# Antibody mutations against the ribonuclease P protein component

The ribonuclease P protein component from Actinomycetes presented a chemically mixed site: arginines crowded among exposed hydrophobic and small polar side chains, spread over helices, strands and loops. Covering such a surface displaces water from charged and nonpolar groups alike, so a binder has to accommodate both at close range.

Target sequence, possibly one domain of the protein: MLPAPHRMRRSADFEQTVRRGARGGRTTLVVHLTTTDLGPQGPVVGLVVSRAVGNAVVRNRVKRRLRALVRDRLGDLPADARVVVRALAPAAAASSADLASDLDGGLRTARRRAAEGTTGGRGRRAPAVTS

Starting antibody Fv: VH: EVQLVQSGAEVKKPGESLKISCKGSGYSFILYTLGWVRQMPGKGLEWMGDIIPLFDEITYSEKFKVQVTISADKSISTAYLQWSSLKASDTAMYYCARALHLISLDDVKSFAYWGQGTLVTVSS VL: DIVMTQTPLSLSVTPGQPASISCRSSQSVLDDFGNIHLHWYLQKPGQSPQLLIYKGSERASGVPDRFSGSGSGTDFTLKISRVEAEDVGVYYCSQSRLIQITFGQGTKVEIK

Modelled complex:
Amino acid sequence: MLPAPHRMRRSADFEQTVRRGARGGRTTLVVHLTTTDLGPQGPVVGLVVSRAVGNAVVRNRVKRRLRALVRDRLGDLPADARVVVRALAPAAAASSADLASDLDGGLRTARRRAAEGTTGGRGRRAPAVTS
Amino acid sequence: EVQLVQSGAEVKKPGESLKISCKGSGYSFILYTLGWVRQMPGKGLEWMGDIIPLFDEITYSEKFKVQVTISADKSISTAYLQWSSLKASDTAMYYCARALHLISLDDVKSFAYWGQGTLVTVSS
Amino acid sequence: DIVMTQTPLSLSVTPGQPASISCRSSQSVLDDFGNIHLHWYLQKPGQSPQLLIYKGSERASGVPDRFSGSGSGTDFTLKISRVEAEDVGVYYCSQSRLIQITFGQGTKVEIK
Repeated sequence: MLPAPHRMRRSADFEQTVRRGARGGRTTLVVHLTTTDLGPQGPVVGLVVSRAVGNAVVRNRVKRRLRALVRDRLGDLPADARVVVRALAPAAAASSADLASDLDGGLRTARRRAAEGTTGGRGRRAPAVTS
Repeated sequence: EVQLVQSGAEVKKPGESLKISCKGSGYSFILYTLGWVRQMPGKGLEWMGDIIPLFDEITYSEKFKVQVTISADKSISTAYLQWSSLKASDTAMYYCARALHLISLDDVKSFAYWGQGTLVTVSS
Repeated sequence: DIVMTQTPLSLSVTPGQPASISCRSSQSVLDDFGNIHLHWYLQKPGQSPQLLIYKGSERASGVPDRFSGSGSGTDFTLKISRVEAEDVGVYYCSQSRLIQITFGQGTKVEIK
């Protein structure tokens, strides 16, 4: 399990990260990343496993493997990061090395794009969040 | 408050097409599984399939997967159930229903919010 | 598919008396994380279904504590400690353990 402070549970965090976050797509997974103005309380991560991955047994195995990979990387994430990782159908047959490589690549791409102001496949612009 | 508002009752002839709708409000539409449930007159509930609108991820009941199309328009928070050619046996009440929890690995699909239903009558 | 079998299919209860409905699944509805994928719904006359109990025993928001769910694996029970006139309707169990979600046949509860 991800430690409770690092586990994404709020729908607002999910929506902001997926709709407004920077994207890093890979074969087995997609990473969405944004930052919060609420201060550096440590990174918060949500994991979603696509139903295309398989039945509950297969999805639980993929979730467990990704949870471990993310846990090992929490120290490398910015303290204000909000991250959603979504496993895709190819994750079902992927090795741990493939998942790790895709997670690292997805995070790199998403972080680079977030630093550039890129969100959700849109061009560069100021954040939509105001007030 | 979470609301699911369905399109109105339909009276159709066999062979006609139909698209019924379910509009969600009061929650983040794209982040919750939304399902379709059929109830034939005097019968029990049958799950037809569901959608996760964020990803356009659709799962069909094996019984219904060649009979209907499930879709959503995220820009207007609306899901659809669609037939290309109705049969008399499609006469039923159709409900949309939203899962209790956000999409996640731990999500047990318990349908906590239900639309008012759309009665579809197909007769010669 | 997991077949859900409810007993009884019909139940006539004196107001204020307890009622009990059984639901049996053809396979376990427990996942690897210990979550129970068994849910109970009530459909009152002329109304949409409403969620009563999820995960075997958790009451949905606004559901009175006279409703309780229990069971494990393949055998589940919904209990109403004191049936009230507003409790009439058809009760369904449902499993979501597999991709193919299935419902029981329903149990009609009426007041005699």

Nothing was tested at the bench, and all structures and binding effects here were computed. Residues are numbered sequentially along each chain, not by an antibody convention, and those labelled heavy-chain or light-chain belong to the binder. Each round was compared with the baseline, the best design up to that point.

## Round 1: heavy-chain S28H

S28 lay in CDR-H1. Its contacts were unknown, because the starting antibody could not be placed reliably on the target. The histidine variant was predicted to bind more weakly. Its placement was also uncertain, leaving no structural explanation, and serine stayed.

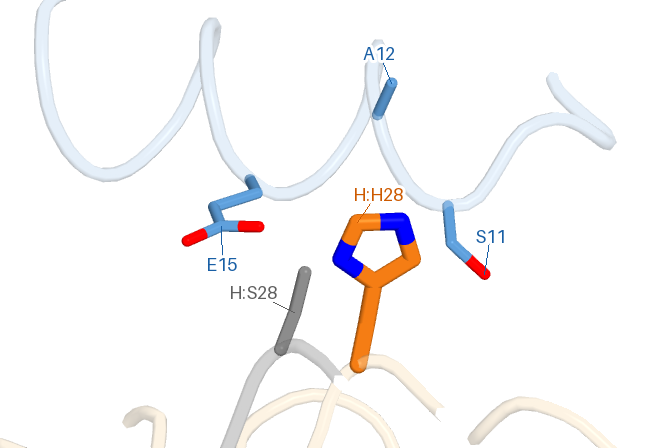
Heavy-chain S28H, with the old side chain in gray, the new one in orange, and target S11, A12 and E15 in blue. These views use one predicted model apiece and draw its polar contacts as dashes; the description keeps to bonds found in a majority of the models.

## Round 2: heavy-chain E57M/T59D/I103Y

These mutations moved a negative charge along CDR-H2 and put an aromatic ring in CDR-H3, at positions with no established contacts. Together they were predicted to impair binding. No dependable pose emerged to explain the loss, and the set was dropped.

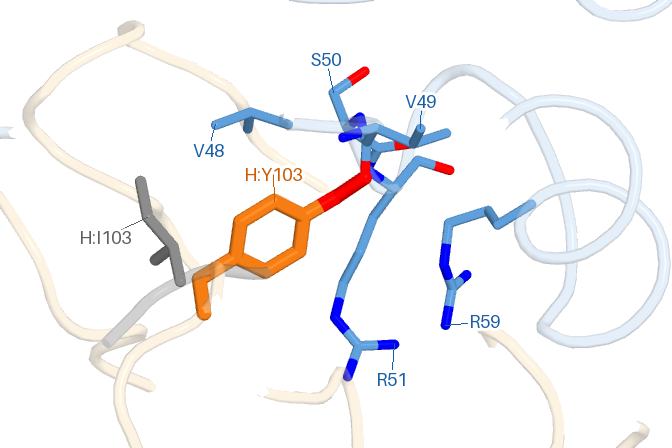
Heavy-chain I103Y with target V48, V49, S50, R51 and R59.

## Round 3: heavy-chain S28Y/L54K/L102H

Each heavy-chain CDR received a mutation, replacing a serine and two leucines whose partners were unknown. The combination was predicted to be deleterious and was not kept. The binding geometry remained unresolved, and the three effects could not be separated.

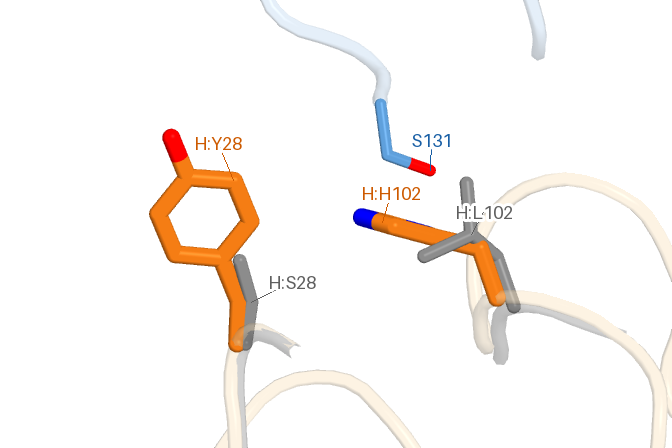
Heavy-chain L102H and S28Y with target S131, the old binder laid onto the new pose.

## Round 4: heavy-chain I30L/L31D/E57R

Two aliphatic residues changed in CDR-H1, and a charge was reversed in CDR-H2, again without known contacts. This variant was predicted to bind worse and was discarded. Extra arginine might be unwelcome near an arginine-rich surface, but without a reliable pose that was conjecture.

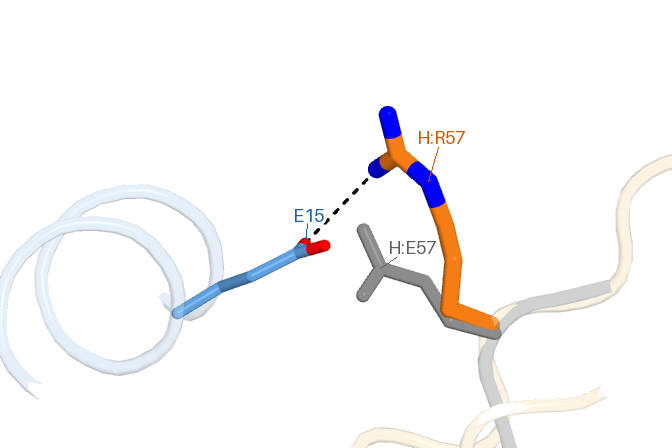
Heavy-chain E57R with target E15, the old binder superimposed on the new pose.

## Round 5: heavy-chain E57N/L105Y and light-chain F33V

This round removed an acid from CDR-H2, added a ring to CDR-H3 and took one from CDR-L1. None of the old residues had assignable partners. The set was predicted to weaken binding, for reasons the uncertain structure could not reveal, so the starting design remained the baseline.

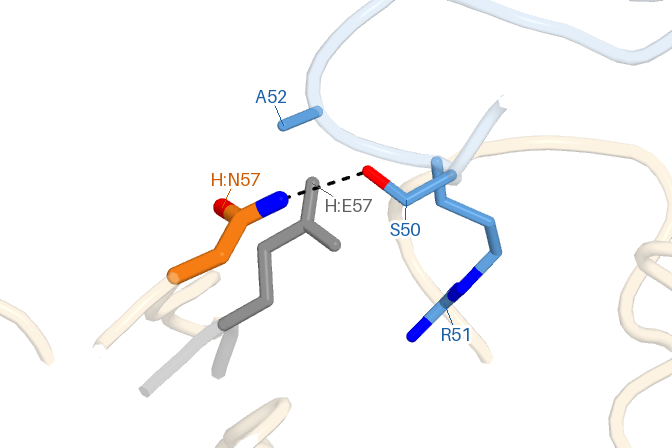
Heavy-chain E57N with target S50, R51 and A52.

## Round 6: heavy-chain D106E

D106 in CDR-H3, whose contacts were likewise undetermined, was lengthened by a methylene group. The mutation was predicted to be neutral. It preserved the charge, left the docking unsettled and was not carried forward.

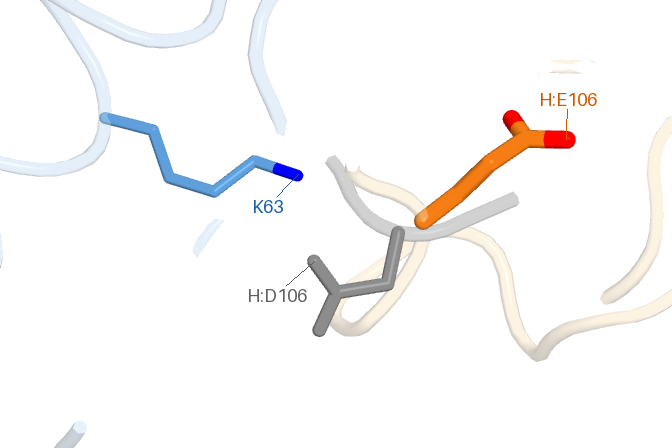
Heavy-chain D106E with target K63.

## Round 7: heavy-chain F55R

Arginine replaced a CDR-H2 phenylalanine that had no defined partners in the starting design. The antibody was predicted to bind more weakly. Trading a hydrophobic ring for a positive charge may have suited this basic target poorly, though no trustworthy pose showed how. Phenylalanine stayed.

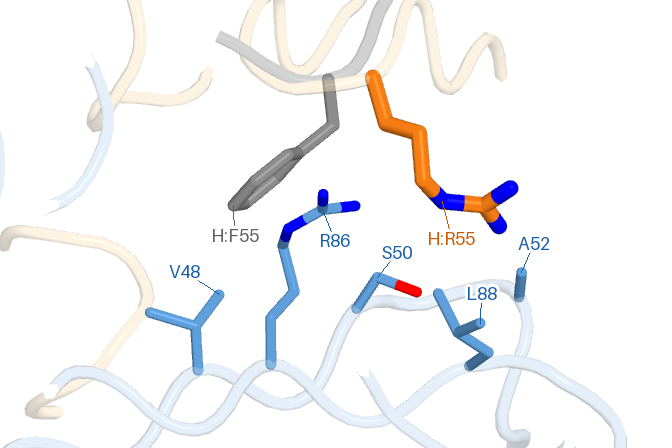
Heavy-chain F55R with target V48, S50, A52, R86 and L88.

## Round 8: light-chain F33E

F33 in CDR-L1, also without assignable contacts, became glutamate. This variant was predicted to bind far more tightly and became the baseline.

The complex now had a well-defined pose, in which light-chain E33 lay against target N60 and formed a salt bridge with target R64. A polar side chain plausibly suited this polar helix face better than a bulky hydrophobic ring. Because the whole interface became interpretable at once, however, the gain could not be assigned to the salt bridge itself.

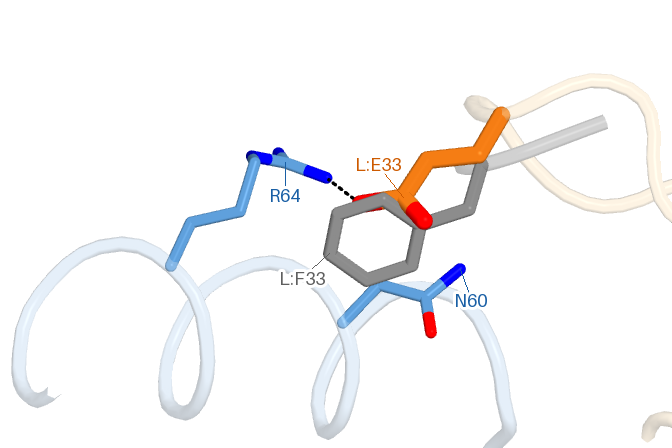
Light-chain F33E with target N60 and R64, the old binder overlaid on the new pose.

## Round 9: heavy-chain F55E

In the new baseline, heavy-chain F55 rested against target V18 and R86. Replacing it with glutamate was predicted to be strongly deleterious, and the mutation was dropped.

The glutamate made a salt bridge with target R86 but lost V18. Elsewhere, heavy-chain I52 and D107 gained contact with target R51 and R59, respectively. These additions apparently could not repay the lost hydrophobic packing. With either charge having fared poorly here, the nonpolar ring seemed to be what mattered.

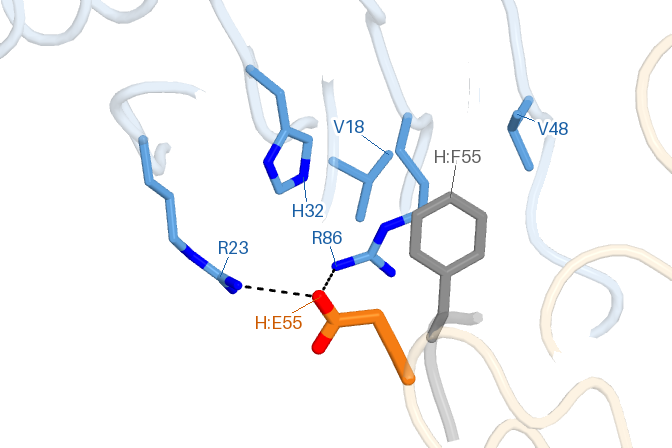
Heavy-chain F55E with target V18, R23, H32, V48 and R86.

## Round 10: heavy-chain S104F

The small CDR-H3 residue S104 touched target F14. Phenylalanine in its place was predicted to improve binding and joined the baseline.

The ring kept target F14 and reached M8, R9 and S11, while heavy-chain L54 and I103 also settled against target F14. The larger side chain probably filled space that serine had left open, building a hydrophobic cluster around the target's own aromatic ring.

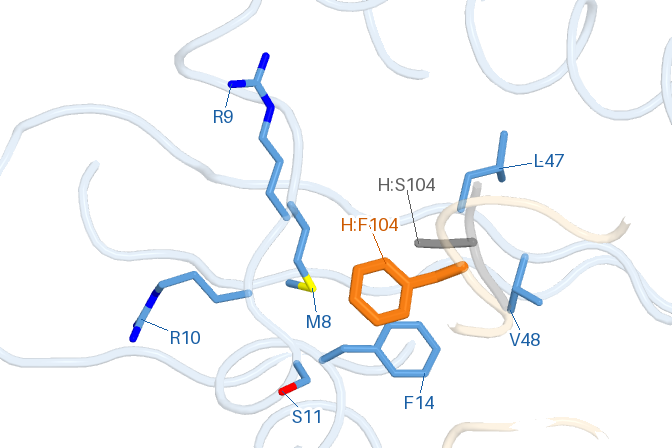
Heavy-chain S104F with target M8, R9, R10, S11, F14, L47 and V48.

## Round 11: heavy-chain I30V/F55Y/L105F

Heavy-chain I30 contacted target E15 and R19, heavy-chain F55 lay against target F14, V18 and R86, and heavy-chain L105 grazed target M8 and R9. The triple mutant was predicted to bind far worse and was set aside.

Valine retained only target E15, tyrosine exchanged target F14 for V48, and the new phenylalanine met target R9 and F14. Heavy-chain L54 and I103 both lost target F14, heavy-chain F104 traded target R9 for V48, and heavy-chain D107 gained target R59. Disruption of the hydrophobic cluster was a plausible cause, although no single mutation could be blamed.

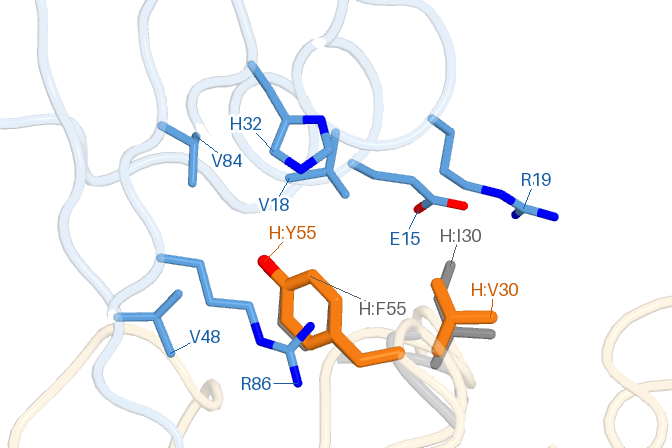
Heavy-chain F55Y and I30V with target E15, V18, R19, H32, V48, V84 and R86.

## Round 12: light-chain E33D

Light-chain E33, which leaned on target N60 and paired with target R64, was shortened to aspartate. The mutation was predicted to impair binding severely, so glutamate stayed.

Aspartate kept the salt bridge but hydrogen-bonded to target N60 in place of the earlier packing, and neighbouring light-chain D32 lost its own hydrogen bond to that asparagine. The shorter acid may have competed with its neighbour and disturbed the loop's fit. Conserving charge was evidently not enough.

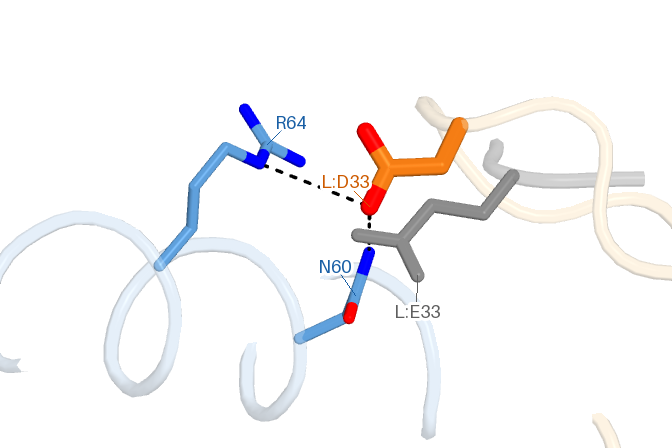
Light-chain E33D with target N60 and R64.

## Round 13: heavy-chain I30S and light-chain R97F/L98D

Heavy-chain I30 sat against target E15 and R19. In CDR-L3, light-chain R97 shared a backbone-to-backbone hydrogen bond with target A56, and light-chain L98 touched target N55. The combination was predicted to be beneficial, and all three mutations entered the baseline.

Serine hydrogen-bonded to target E15. Phenylalanine preserved the backbone bond and spread over target N55, A56 and V57, whereas aspartate only brushed target R51 and N55. Heavy-chain L102 lost target S11, and heavy-chain D107 lost a salt bridge with target K63. The added packing, the new hydrogen bond or a more negative net charge could each have outweighed those losses, but none was tested alone.

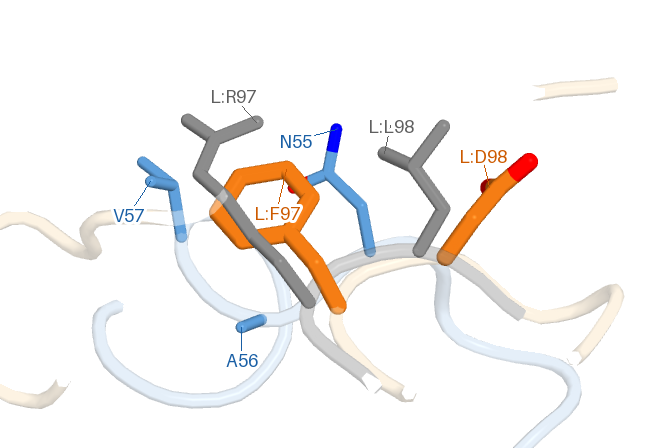
Light-chain R97F and L98D with target N55, A56 and V57.

## Round 14: light-chain E33T

Light-chain E33 still engaged target N60 and R64 when it was changed to threonine. The variant was predicted to bind about as well, and the baseline kept glutamate.

Threonine lay against target N60 without any salt bridge, which suggested that the charge pair was dispensable in this background. What glutamate and threonine shared was a polar side chain that fitted against the asparagine without displacing the hydrogen bond from light-chain D32.

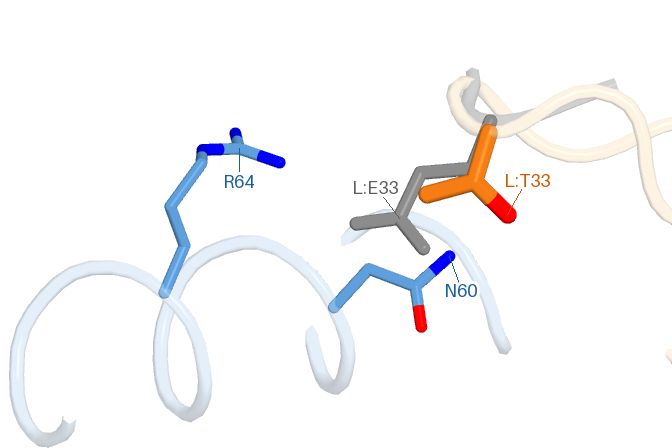
Light-chain E33T with target N60 and R64.

## Round 15: heavy-chain I58K/S110Y and light-chain I99V

Heavy-chain I58 in CDR-H2 and S110 in CDR-H3 had no persistent target contacts. Light-chain I99 in CDR-L3 touched target A52 and G54 and made a backbone hydrogen bond to target R51. The set was predicted to be neutral and was not adopted.

Neither new heavy-chain residue engaged the target steadily, and valine lost target A52 while keeping the rest. Elsewhere, heavy-chain L102, F104 and D107 picked up contacts with target S11, M8 and K63, respectively. Small gains and losses may have cancelled.

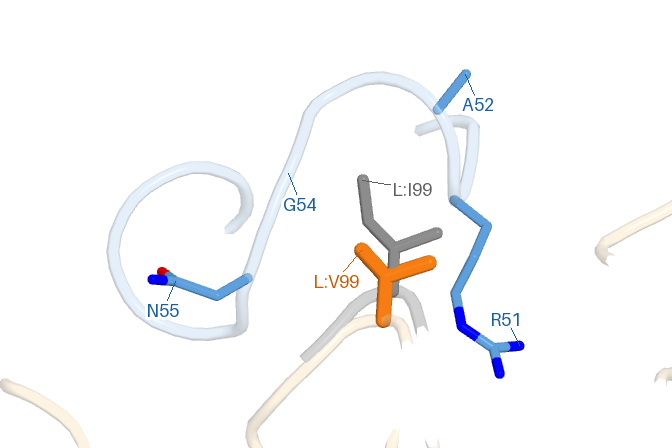
Light-chain I99V with target R51, A52, G54 and N55.

## The resulting design: heavy-chain I30S/S104F and light-chain F33E/R97F/L98D

The baseline from round 13 was the best overall. It had a confidently modelled interface and was predicted to bind far more tightly than the starting antibody.

Its sequence: VH: EVQLVQSGAEVKKPGESLKISCKGSGYSFSLYTLGWVRQMPGKGLEWMGDIIPLFDEITYSEKFKVQVTISADKSISTAYLQWSSLKASDTAMYYCARALHLIFLDDVKSFAYWGQGTLVTVSS VL: DIVMTQTPLSLSVTPGQPASISCRSSQSVLDDEGNIHLHWYLQKPGQSPQLLIYKGSERASGVPDRFSGSGSGTDFTLKISRVEAEDVGVYYCSQSFDIQITFGQGTKVEIK

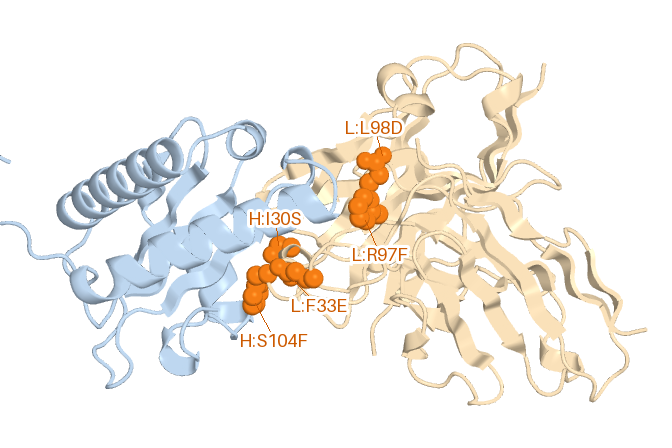
The whole final complex, with the target in pale blue, the binder in pale orange and side chains that differ from the start as orange spheres.

## What this target wants from a binder

The predictions favored hydrophobic packing around target F14 and V18, carried by phenylalanines at heavy-chain 55 and 104 and supported by heavy-chain L31, L54 and I103. Light-chain F97 over target N55 to V57 and heavy-chain S30 beside target E15 were favored only as a group with light-chain D98.

Acids met the surrounding arginines in the final model: heavy-chain D50, E57 and D107 paired with target R51, R86 and R59, respectively, and light-chain D32 with target R64. Light-chain 33 did best with a polar residue, glutamate or threonine, that fitted against target N60.

The predictions argued against arginine or glutamate at heavy-chain 55, phenylalanine or aspartate at light-chain 33, and combinations that pulled the heavy-chain cluster away from target F14. Every set that replaced heavy-chain E57 also fared worse, though that change was never isolated. Even on this arginine-rich surface, a salt bridge was not predicted to compensate for lost packing or a disturbed neighbouring hydrogen bond.